A phenylalanine on a helix of the target, a bacterial RelE/ParE family toxin, sits amid nonpolar side chains with acidic residues nearby. The starting binder, a 72-residue miniprotein of four helices, meets this surface mainly with its first two. All structures and binding outcomes here come from computational prediction, and none has been measured.

Target sequence: MRIFKTKDFDKDASGNGVPDNALVEAARRAEAGLLDAELGKFLIKQRIARTRSGRSRGFRAIAVFRKNDLAVFVHLFGKNEKSSLSPAEEGTFREAAKIIAALPQDKIAALVAAGEWIEVEQ

Starting binder: ESKAKKVLKKFFLGLDFKKFLNFMRKLEKIKDNKEKVREEIRKFFKKYAKKLGLDESEEEAFVEAIEKLLNQ

Predicted complex (target, then binder):
């Protein structure tokens, strides 16, 4: 499975000290069927564990997720931010997830080449 | 692929989701004023359309797409 960040997710993650290996861990849990929340087809909300115990408040993120294919991290909630979405916000992410999950590989490669998406090394 | 989906695709792939989410939140606060909602949608489209390779012929498809997302 390939893992990506959008450019603006990367900026937010860097600013909050969220390393790539935390995103890899969150995506691996999703791949194993351990989803913190399913918001729709191809759309998950996943806890980003920081360091030690799972008890520690980590960040929460929205990712476009297709099993055996890709995870794209698109939104990072702030540390104290409510991570629930309104119906309109949820519908927006669902529509985005359908579009992103349907992208052919050449379009993904173009987004990476343009720096709009960043591939996360595993 | 519908006209609305093509326009949304450009926004979702070319604009920060945080900006789009904040835009949707602003619309929700005023959603009882349909005239003001449409004004804000057109303003948002005009702000970003050129950067995203869209022209004014695509504005109505965007307005309709956002209204649909807002009213679900």
């Amino acid at each position: 499975m390939r893992i990506f960040k959008t450019k603006d997710f990367d900026k937010d993650a860097s600013g909050n000290g969220v390393p790539d290996n935390a995103l890899v861990e969150a995506a691996r849990r999703a791949e194993a069927g351990l989803l913190d929340a399913e918001l729709g087809k191809f759309l998950i909300k996943q806890r980003i564990a920081r360091t030690r115990s799972g008890r520690s408040r980590g960040f929460r993120a929205i990712a476009v997720f297709r099993k055996n294919d890709l995870a794209v991290f698109v939104h990072l909630f702030g540390k104290n931010e409510k991570s629930s979405l309104s119906p309109a916000e949820e519908g927006t992410f669902r529509e985005a997830a359908k579009i992103i999950a349907a992208l052919p590989q050449d379009k993904i490669a173009a987004l990476v080449a343009a720096g709009e998406w960043i591939e996360v090394e595993q | 692929e519908s006209k609305a989906k093509k326009v949304l695709k450009k926004f979702f792939l070319g604009l920060d989701f945080k900006k789009f989410l904040n835009f949707m939140r602003k619309l929700e606060k005023i959603k009882d004023n349909k005239e003001k909602v449409r004004e804000e949608i057109r303003k948002f489209f005009k702000k970003y359309a050129k950067k995203l390779g869209l022209d004014e012929s695509e504005e109505e498809a965007f307005v309709e797409a956002i209204e649909k997302l807002l009213n679900q």

Each variant is compared with the baseline, the best design so far, and its substitutions are kept only if it scores above that design. Substitutions are always in the binder, and residues numbered above 72 always belong to the target.

## Variant 1: Positions 12 and 24

Phe12→Lys/Met24→Ile alters a helix 1 ring lying against target Thr92, Glu95, Ala96 and Ile99, and a helix 2 residue that grazes Ala88 and Thr92. Predicted binding is far weaker, and no reliable bound arrangement emerges. Burying a charge in place of the ring is the likely cost, though the isoleucine may contribute.

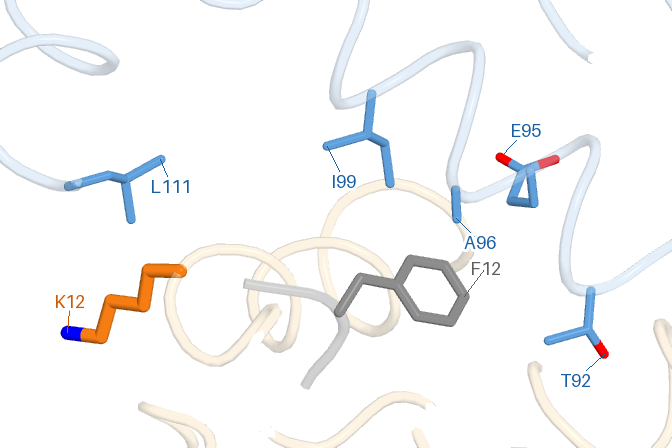
Phe12→Lys laid onto the earlier pose near target Thr92, Glu95, Ala96 and Ile99, with the old side chain gray, the new one orange and target residues blue. In every panel, a dashed line is a polar contact in that particular model; only those that persist from model to model count as bonds in the text.

## Variant 2: Position 25

Arg25→His replaces a helix 2 residue that forms salt bridges with target Glu81 and Glu89. Computed binding goes up, making this the baseline. The histidine only brushes Glu89, while binder Lys18 gains a hydrogen bond to the backbone of Leu76. The contacts do not clearly explain the gain, but the salt bridges appear dispensable in this setting.

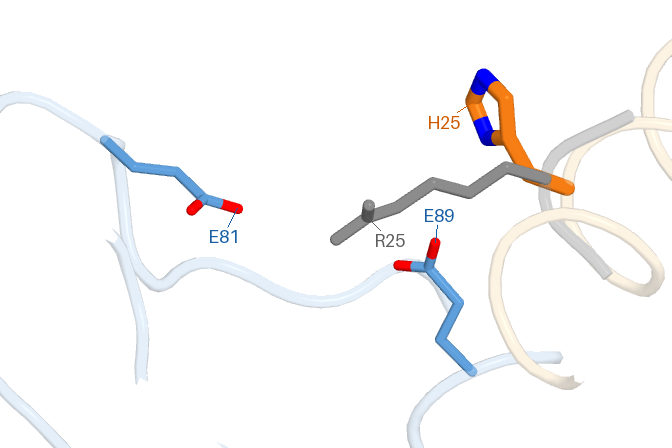
Arg25→His with target Glu81 and Glu89.

## Variant 3: Position 51

Lys51→Arg changes a helix 3 residue with no lasting target contact. The variant scores below the baseline. Arginine also stays clear of the target, and a new salt bridge from binder Lys5 to Glu95 does not account for the decline.

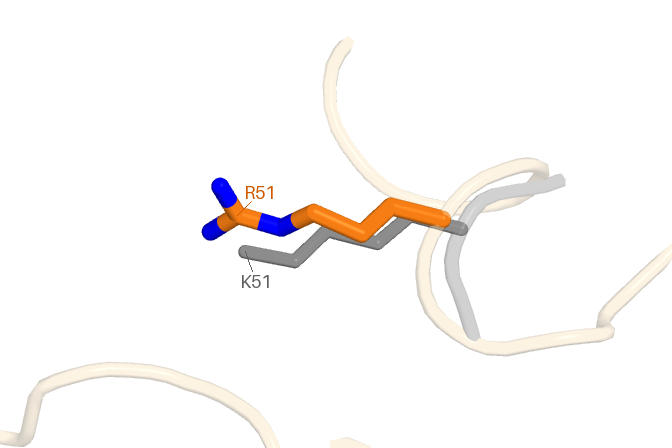
Lys51→Arg, with no target residue near enough to draw.

## Variant 4: Positions 12, 13, 17 and 20

Phe12→Glu/Leu13→Arg/Phe17→Ile/Phe20→Leu reworks the nonpolar face. Phe12 covers the target helix from Thr92 to Ile99, Leu13 meets Leu103, Phe17 meets Val74, Phe93 and Ala96, and Phe20 rests on Thr92. Computed binding drops sharply, leaving no dependable pose. Adding two charges while removing three rings probably undoes the hydrophobic packing.

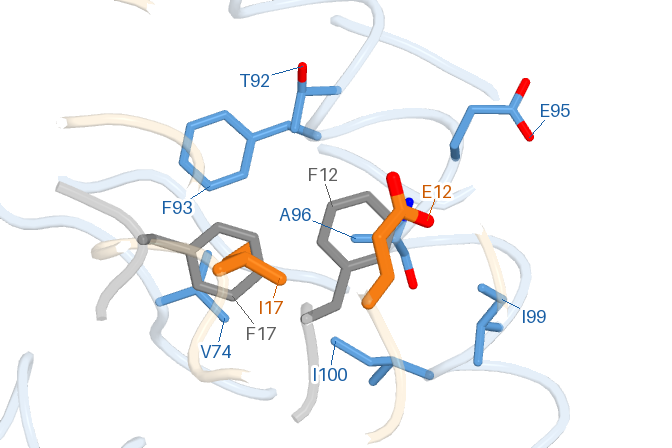
Phe12→Glu and Phe17→Ile with target Val74, Thr92, Phe93, Ala96 and Ile99.

## Variant 5: Position 21

Leu21→Met exchanges a helix 2 side chain nestled against target His75, Glu89, Thr92 and Phe93. Predicted binding is weaker. Methionine keeps Glu89 and Phe93 but loses the other two. Both residues are nonpolar, which suggests that leucine's branched shape matters here.

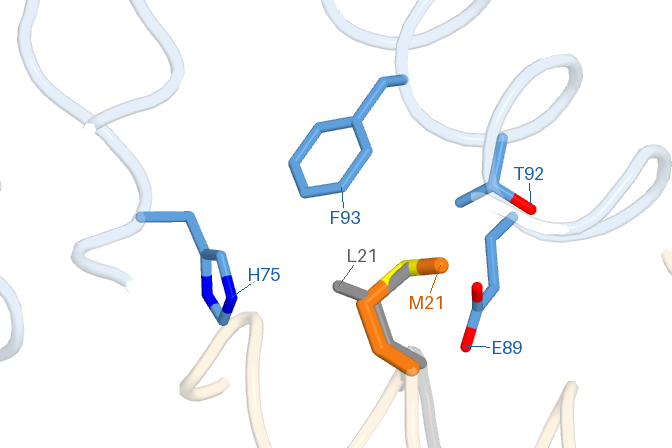
Leu21→Met with target His75, Glu89, Thr92 and Phe93.

## Variant 6: Positions 9, 14, 17 and 51

In Lys9→Glu/Gly14→Tyr/Phe17→Met/Lys51→Arg, the outgoing Lys9 leans on target Ile99 and Phe17 on Val74, Phe93 and Ala96, while Gly14 and Lys51 lack regular contacts. This variant scores above the baseline, and all four substitutions carry forward.

Glu9 keeps Ile99 and adds a salt bridge to Lys107. Tyr14, on helix 1, reaches Leu111 and Glu116. Met17 retains Phe93, and its backbone hydrogen-bonds to target Asp8. Arg51 remains out of contact. The ring's added surface and the new polar contacts are plausible benefits, but their shares cannot be separated.

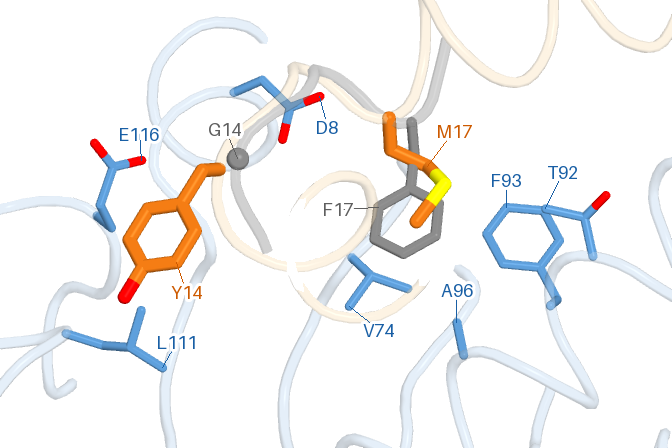
Phe17→Met and Gly14→Tyr with target Asp8, Val74, Phe93, Leu111 and Glu116.

## Variant 7: Positions 12 and 25

Phe12→Leu/His25→Arg replaces the ring over target Thr92, Glu95, Ala96 and Ile99, and the histidine that skims Glu89. Predicted binding is stronger, and the pair enters the baseline.

Leu12 rests on Glu95 and Ala96, and Arg25 restores the Glu89 salt bridge. Binder Leu8 now reaches Glu95, Leu13 trades Leu111 for Ile99, and the Lys18 backbone hydrogen-bonds to target Asp8. A smaller nonpolar residue may let helix 1 settle differently. Since histidine scored above arginine earlier, the salt bridge cannot simply be given the credit.

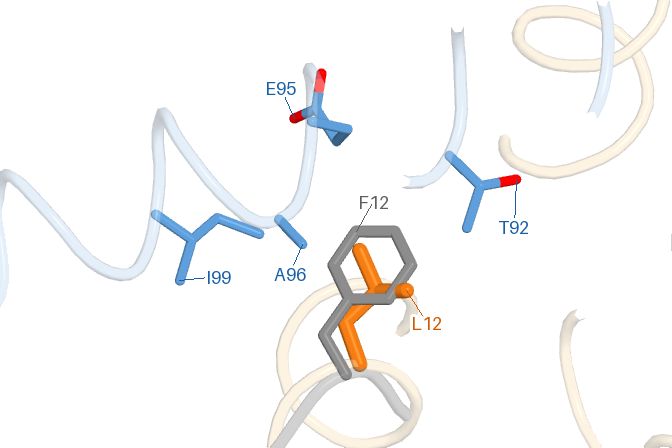
Phe12→Leu with target Thr92, Glu95, Ala96 and Ile99.

## Variant 8: Positions 9, 12, 17 and 21

Glu9→Arg/Leu12→Met/Met17→Arg/Leu21→Tyr alters Glu9 on target Ile99, Leu12 on Glu95 and Ala96, and the two residues touching Phe93. The result scores far below the baseline. Arg9 and Met12 keep the old packing. Arg17 gains a salt bridge to target Asp8 and a hydrogen bond to the Val74 backbone but leaves Phe93, while Tyr21 touches only Phe93. The polar gains seem not to repay the lost packing.

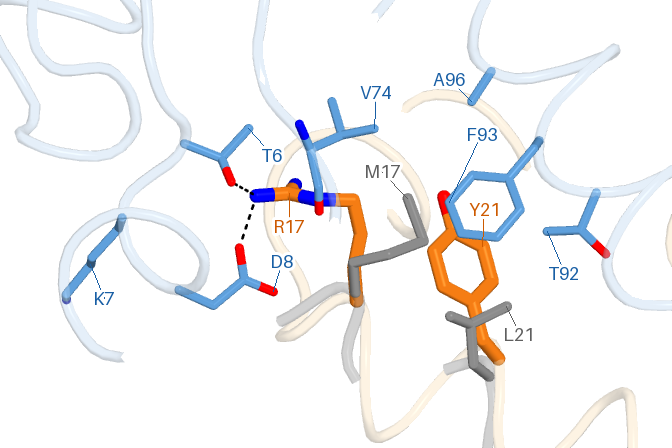
Met17→Arg and Leu21→Tyr with target Asp8, Val74, Thr92 and Phe93.

## Variant 9: Positions 56 and 70

Glu56→Pro/Leu70→Tyr changes helix 4, where Glu56 has no target partner and Leu70 lightly touches Ala88. Computed binding goes down. Neither new residue holds a target contact, so the cause may lie in how the binder's own helices fit together.

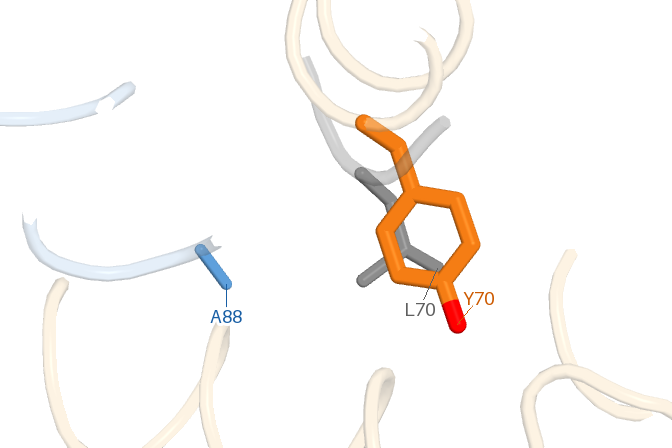
Leu70→Tyr with target Ala88.

## Variant 10: Positions 5, 16, 19 and 70

Lys5→Glu/Asp16→Pro/Lys19→Ala/Leu70→Tyr involves light contacts from Lys5 to target Glu95 and from Leu70 to Ala88. Asp16, in the loop after helix 1, lies against the like-charged target Asp8, and Lys19 has no steady partner. Predicted binding is weaker. Of the new residues only Pro16 touches the target, still at Asp8, and binder Glu28 loses its hold on Ser86 and Ala88. Tyr70 recurs from the previous variant, making it a suspect.

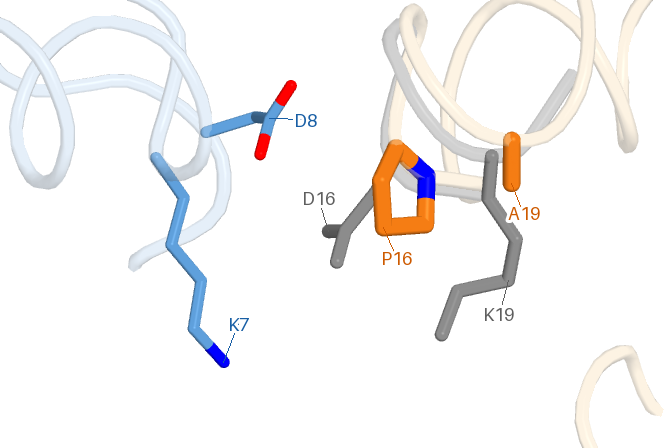
Asp16→Pro and Lys19→Ala with target Lys7 and Asp8.

## Variant 11: Positions 15 and 65

Leu15→Gly/Ala65→Gly removes side chains from the loop and helix 4, neither in regular contact with the target. Computed binding holds about level. Binder Glu28 gains Pro87, while Leu8 leaves Glu95 and both Asp16 and Lys18 lose contacts with target Asp8. These contacts may be individually minor.

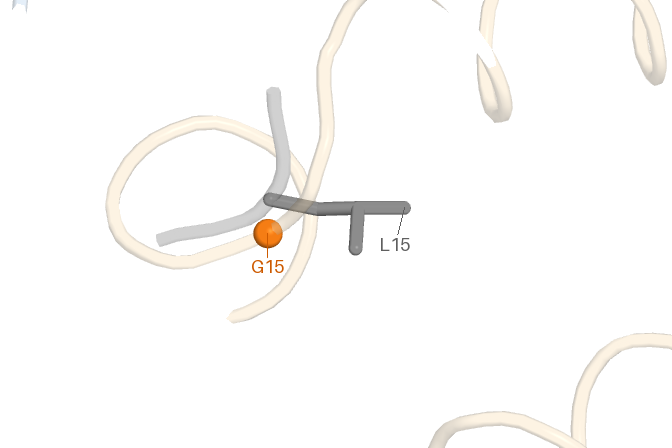
Leu15→Gly, with no target residue within drawing range.

## Variant 12: Positions 14, 16, 17 and 25

Tyr14→Asn/Asp16→Gly/Met17→Asn/Arg25→Tyr replaces the residues touching, respectively, target Leu111 and Glu116, Asp8, Phe93, and Glu89. Predicted binding is much weaker. Asn14 and Gly16 scarcely reach the old partners, Asn17 swaps Phe93 for a hydrogen bond to the Val74 backbone, and Tyr25 meets Ser86 with no salt bridge. Short polar side chains probably cover too little nonpolar surface.

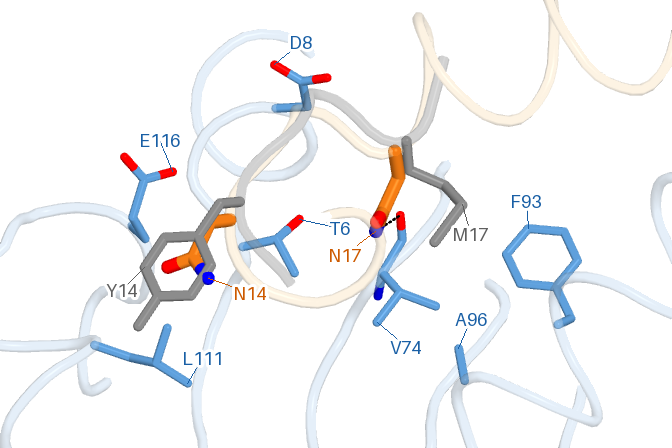
Met17→Asn and Tyr14→Asn with target Asp8, Val74, Phe93, Leu111 and Glu116.

## Variant 13: Positions 8, 9, 28 and 69

Leu8→Met/Glu9→Gln/Glu28→Met/Leu69→Asp affects both leucines on target Glu95, the glutamate on Ile99, and Glu28, which hydrogen-bonds to Ser86 and the Ala88 backbone. Computed binding goes down steeply, and the binder finds no well-defined placement. Methionine cannot reproduce those hydrogen bonds, and Asp69 would put a negative charge near Glu95; either could contribute.

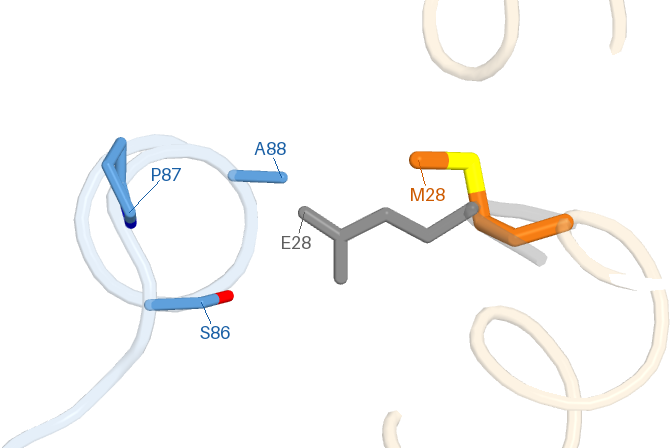
Glu28→Met with target Ser86, Pro87 and Ala88.

## Variant 14: Positions 13, 14, 21 and 69

Leu13→Val/Tyr14→Trp/Leu21→Thr/Leu69→Lys changes Leu13 on target Ile99, Ile100 and Leu103, Tyr14 on Leu111 and Glu116, Leu21 beside Phe93, and Leu69 on Glu95. The variant scores far below the baseline.

The binder shifts, losing its backbone hydrogen bonds to target Asp8. Val13 reaches only Leu111, and Thr21 gives up His75 and Thr92. Trp14 adds Ala114, and Lys69 bonds with Thr92 and Glu95, but these additions apparently cannot offset shortening two central leucines.

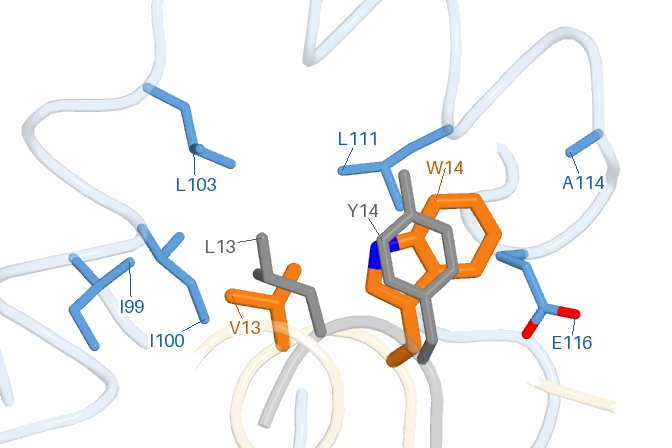
Leu13→Val and Tyr14→Trp with target Ile99, Ile100, Leu103, Leu111, Ala114 and Glu116.

## Variant 15: Positions 14, 17, 20 and 69

Tyr14→His/Met17→Arg/Phe20→Leu/Leu69→Phe replaces the side chains on target Leu111 and Glu116, Phe93, Thr92, and Glu95, in that order. Predicted binding is far weaker, with no trustworthy pose to inspect. Arg17 and Leu20 each appeared in an earlier large loss, though neither is tested alone.

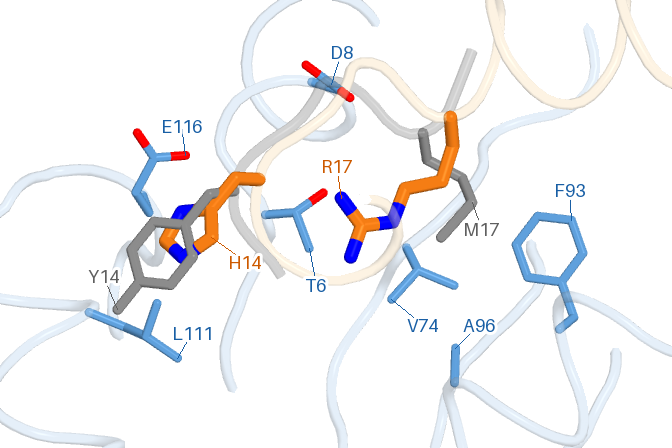
Met17→Arg and Tyr14→His with target Asp8, Phe93, Leu111 and Glu116.

## Variant 16: Positions 1 and 7

Glu1→Met/Val7→Ala changes the first residue and one in helix 1, neither engaging the target. Predicted binding is essentially unchanged. Met1 just grazes Lys107, probably too lightly to matter, and Ala7 stays clear.

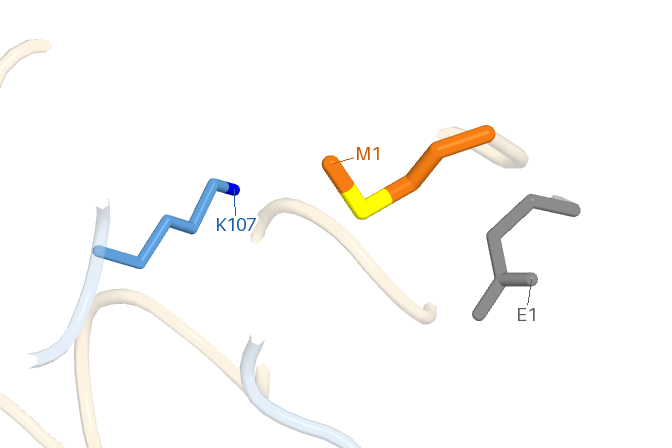
Glu1→Met with target Lys107.

## Variant 17: Positions 2 and 38

Ser2→Thr/Arg38→Lys alters residues outside the interface, near the chain's start and in helix 3. The variant scores about level with the baseline. Both substitutions conserve side-chain chemistry, and neither creates a contact.

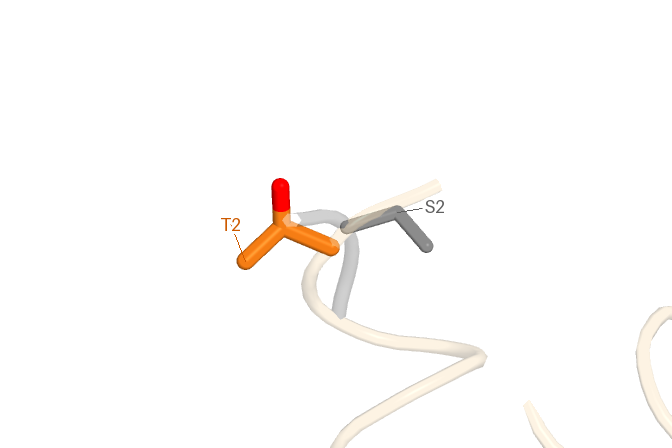
Ser2→Thr, with no target residue close enough to show.

## Variant 18: Positions 15, 16, 34 and 58

Of the residues replaced in Leu15→Gly/Asp16→Pro/Lys34→Pro/Glu58→Lys, only Asp16 touches the target, at Asp8. Computed binding barely moves. Pro16 skims that aspartate, binder Glu28 gains Pro87, and Lys18 loses its backbone hydrogen bond. Met24 leaves Ala88 and Leu21 leaves His75, suggesting that His75 alone does not explain the preference for leucine.

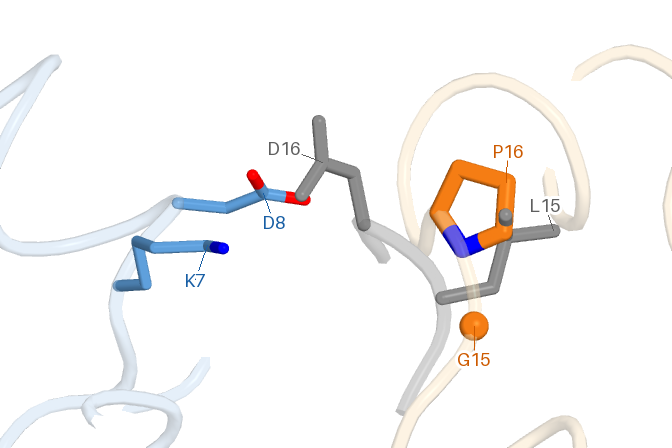
Asp16→Pro and Leu15→Gly with target Lys7 and Asp8.

## Variant 19: Positions 7 and 16

Val7→Ala/Asp16→Pro pairs a position away from the target with the loop aspartate beside target Asp8. Predicted binding stays about the same. Pro16 keeps the contact without the like charge, so that repulsion appears to cost little.

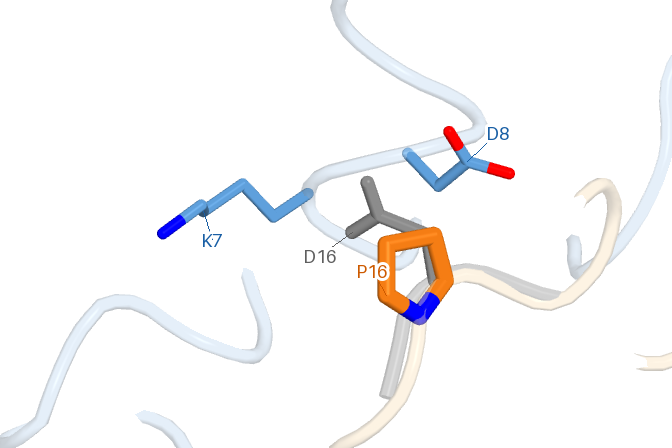
Asp16→Pro with target Lys7 and Asp8.

## The resulting design

Variant 7 is the best overall, with a confidently modelled interface and predicted binding far stronger than the start. It carries Lys9→Glu/Phe12→Leu/Gly14→Tyr/Phe17→Met/Lys51→Arg, with position 25 back at arginine.

Final binder: ESKAKKVLEKFLLYLDMKKFLNFMRKLEKIKDNKEKVREEIRKFFKKYAKRLGLDESEEEAFVEAIEKLLNQ

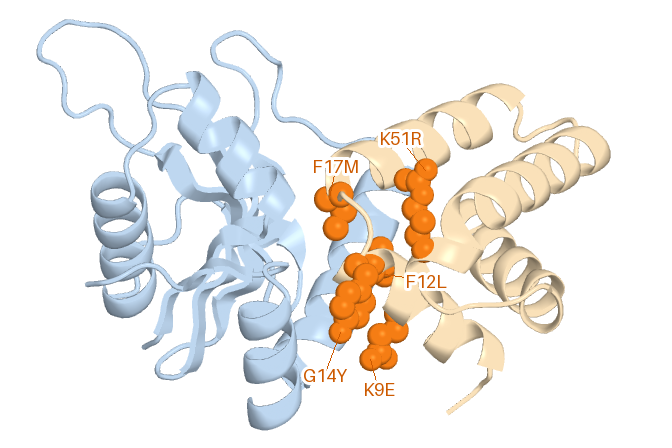
The final complex, with the target pale blue, the binder pale orange and side chains that differ from the start as orange spheres.

## What this target asks of a binder

The predictions favor a continuous nonpolar face on helices 1 and 2. Binder Leu12 covers target Glu95 and Ala96, Leu13 covers Ile99, Ile100 and Leu103, and Tyr14 extends to Leu111 and Glu116. Met17 and Leu21 share Phe93, with Phe20 on Thr92. The preference for leucine over methionine at 21 comes from a single substitution, whereas the others are inferred from combinations.

Polar contacts belong at the rim: binder Glu28 with target Ser86 and Ala88, Lys18 with target Asp12, and the backbone at 17 and 18 with target Asp8. Position 25 accommodates arginine or histidine beside Glu89. Positions 1, 2, 7, 15, 16, 34, 38, 58 and 65 appear to tolerate the substitutions tried.

The predictions argue against charges at 12, 13 or 17, shorter side chains at 13 and 21, and probably tyrosine at 70. Above all, they disfavor giving up central packing for an extra salt bridge or hydrogen bond.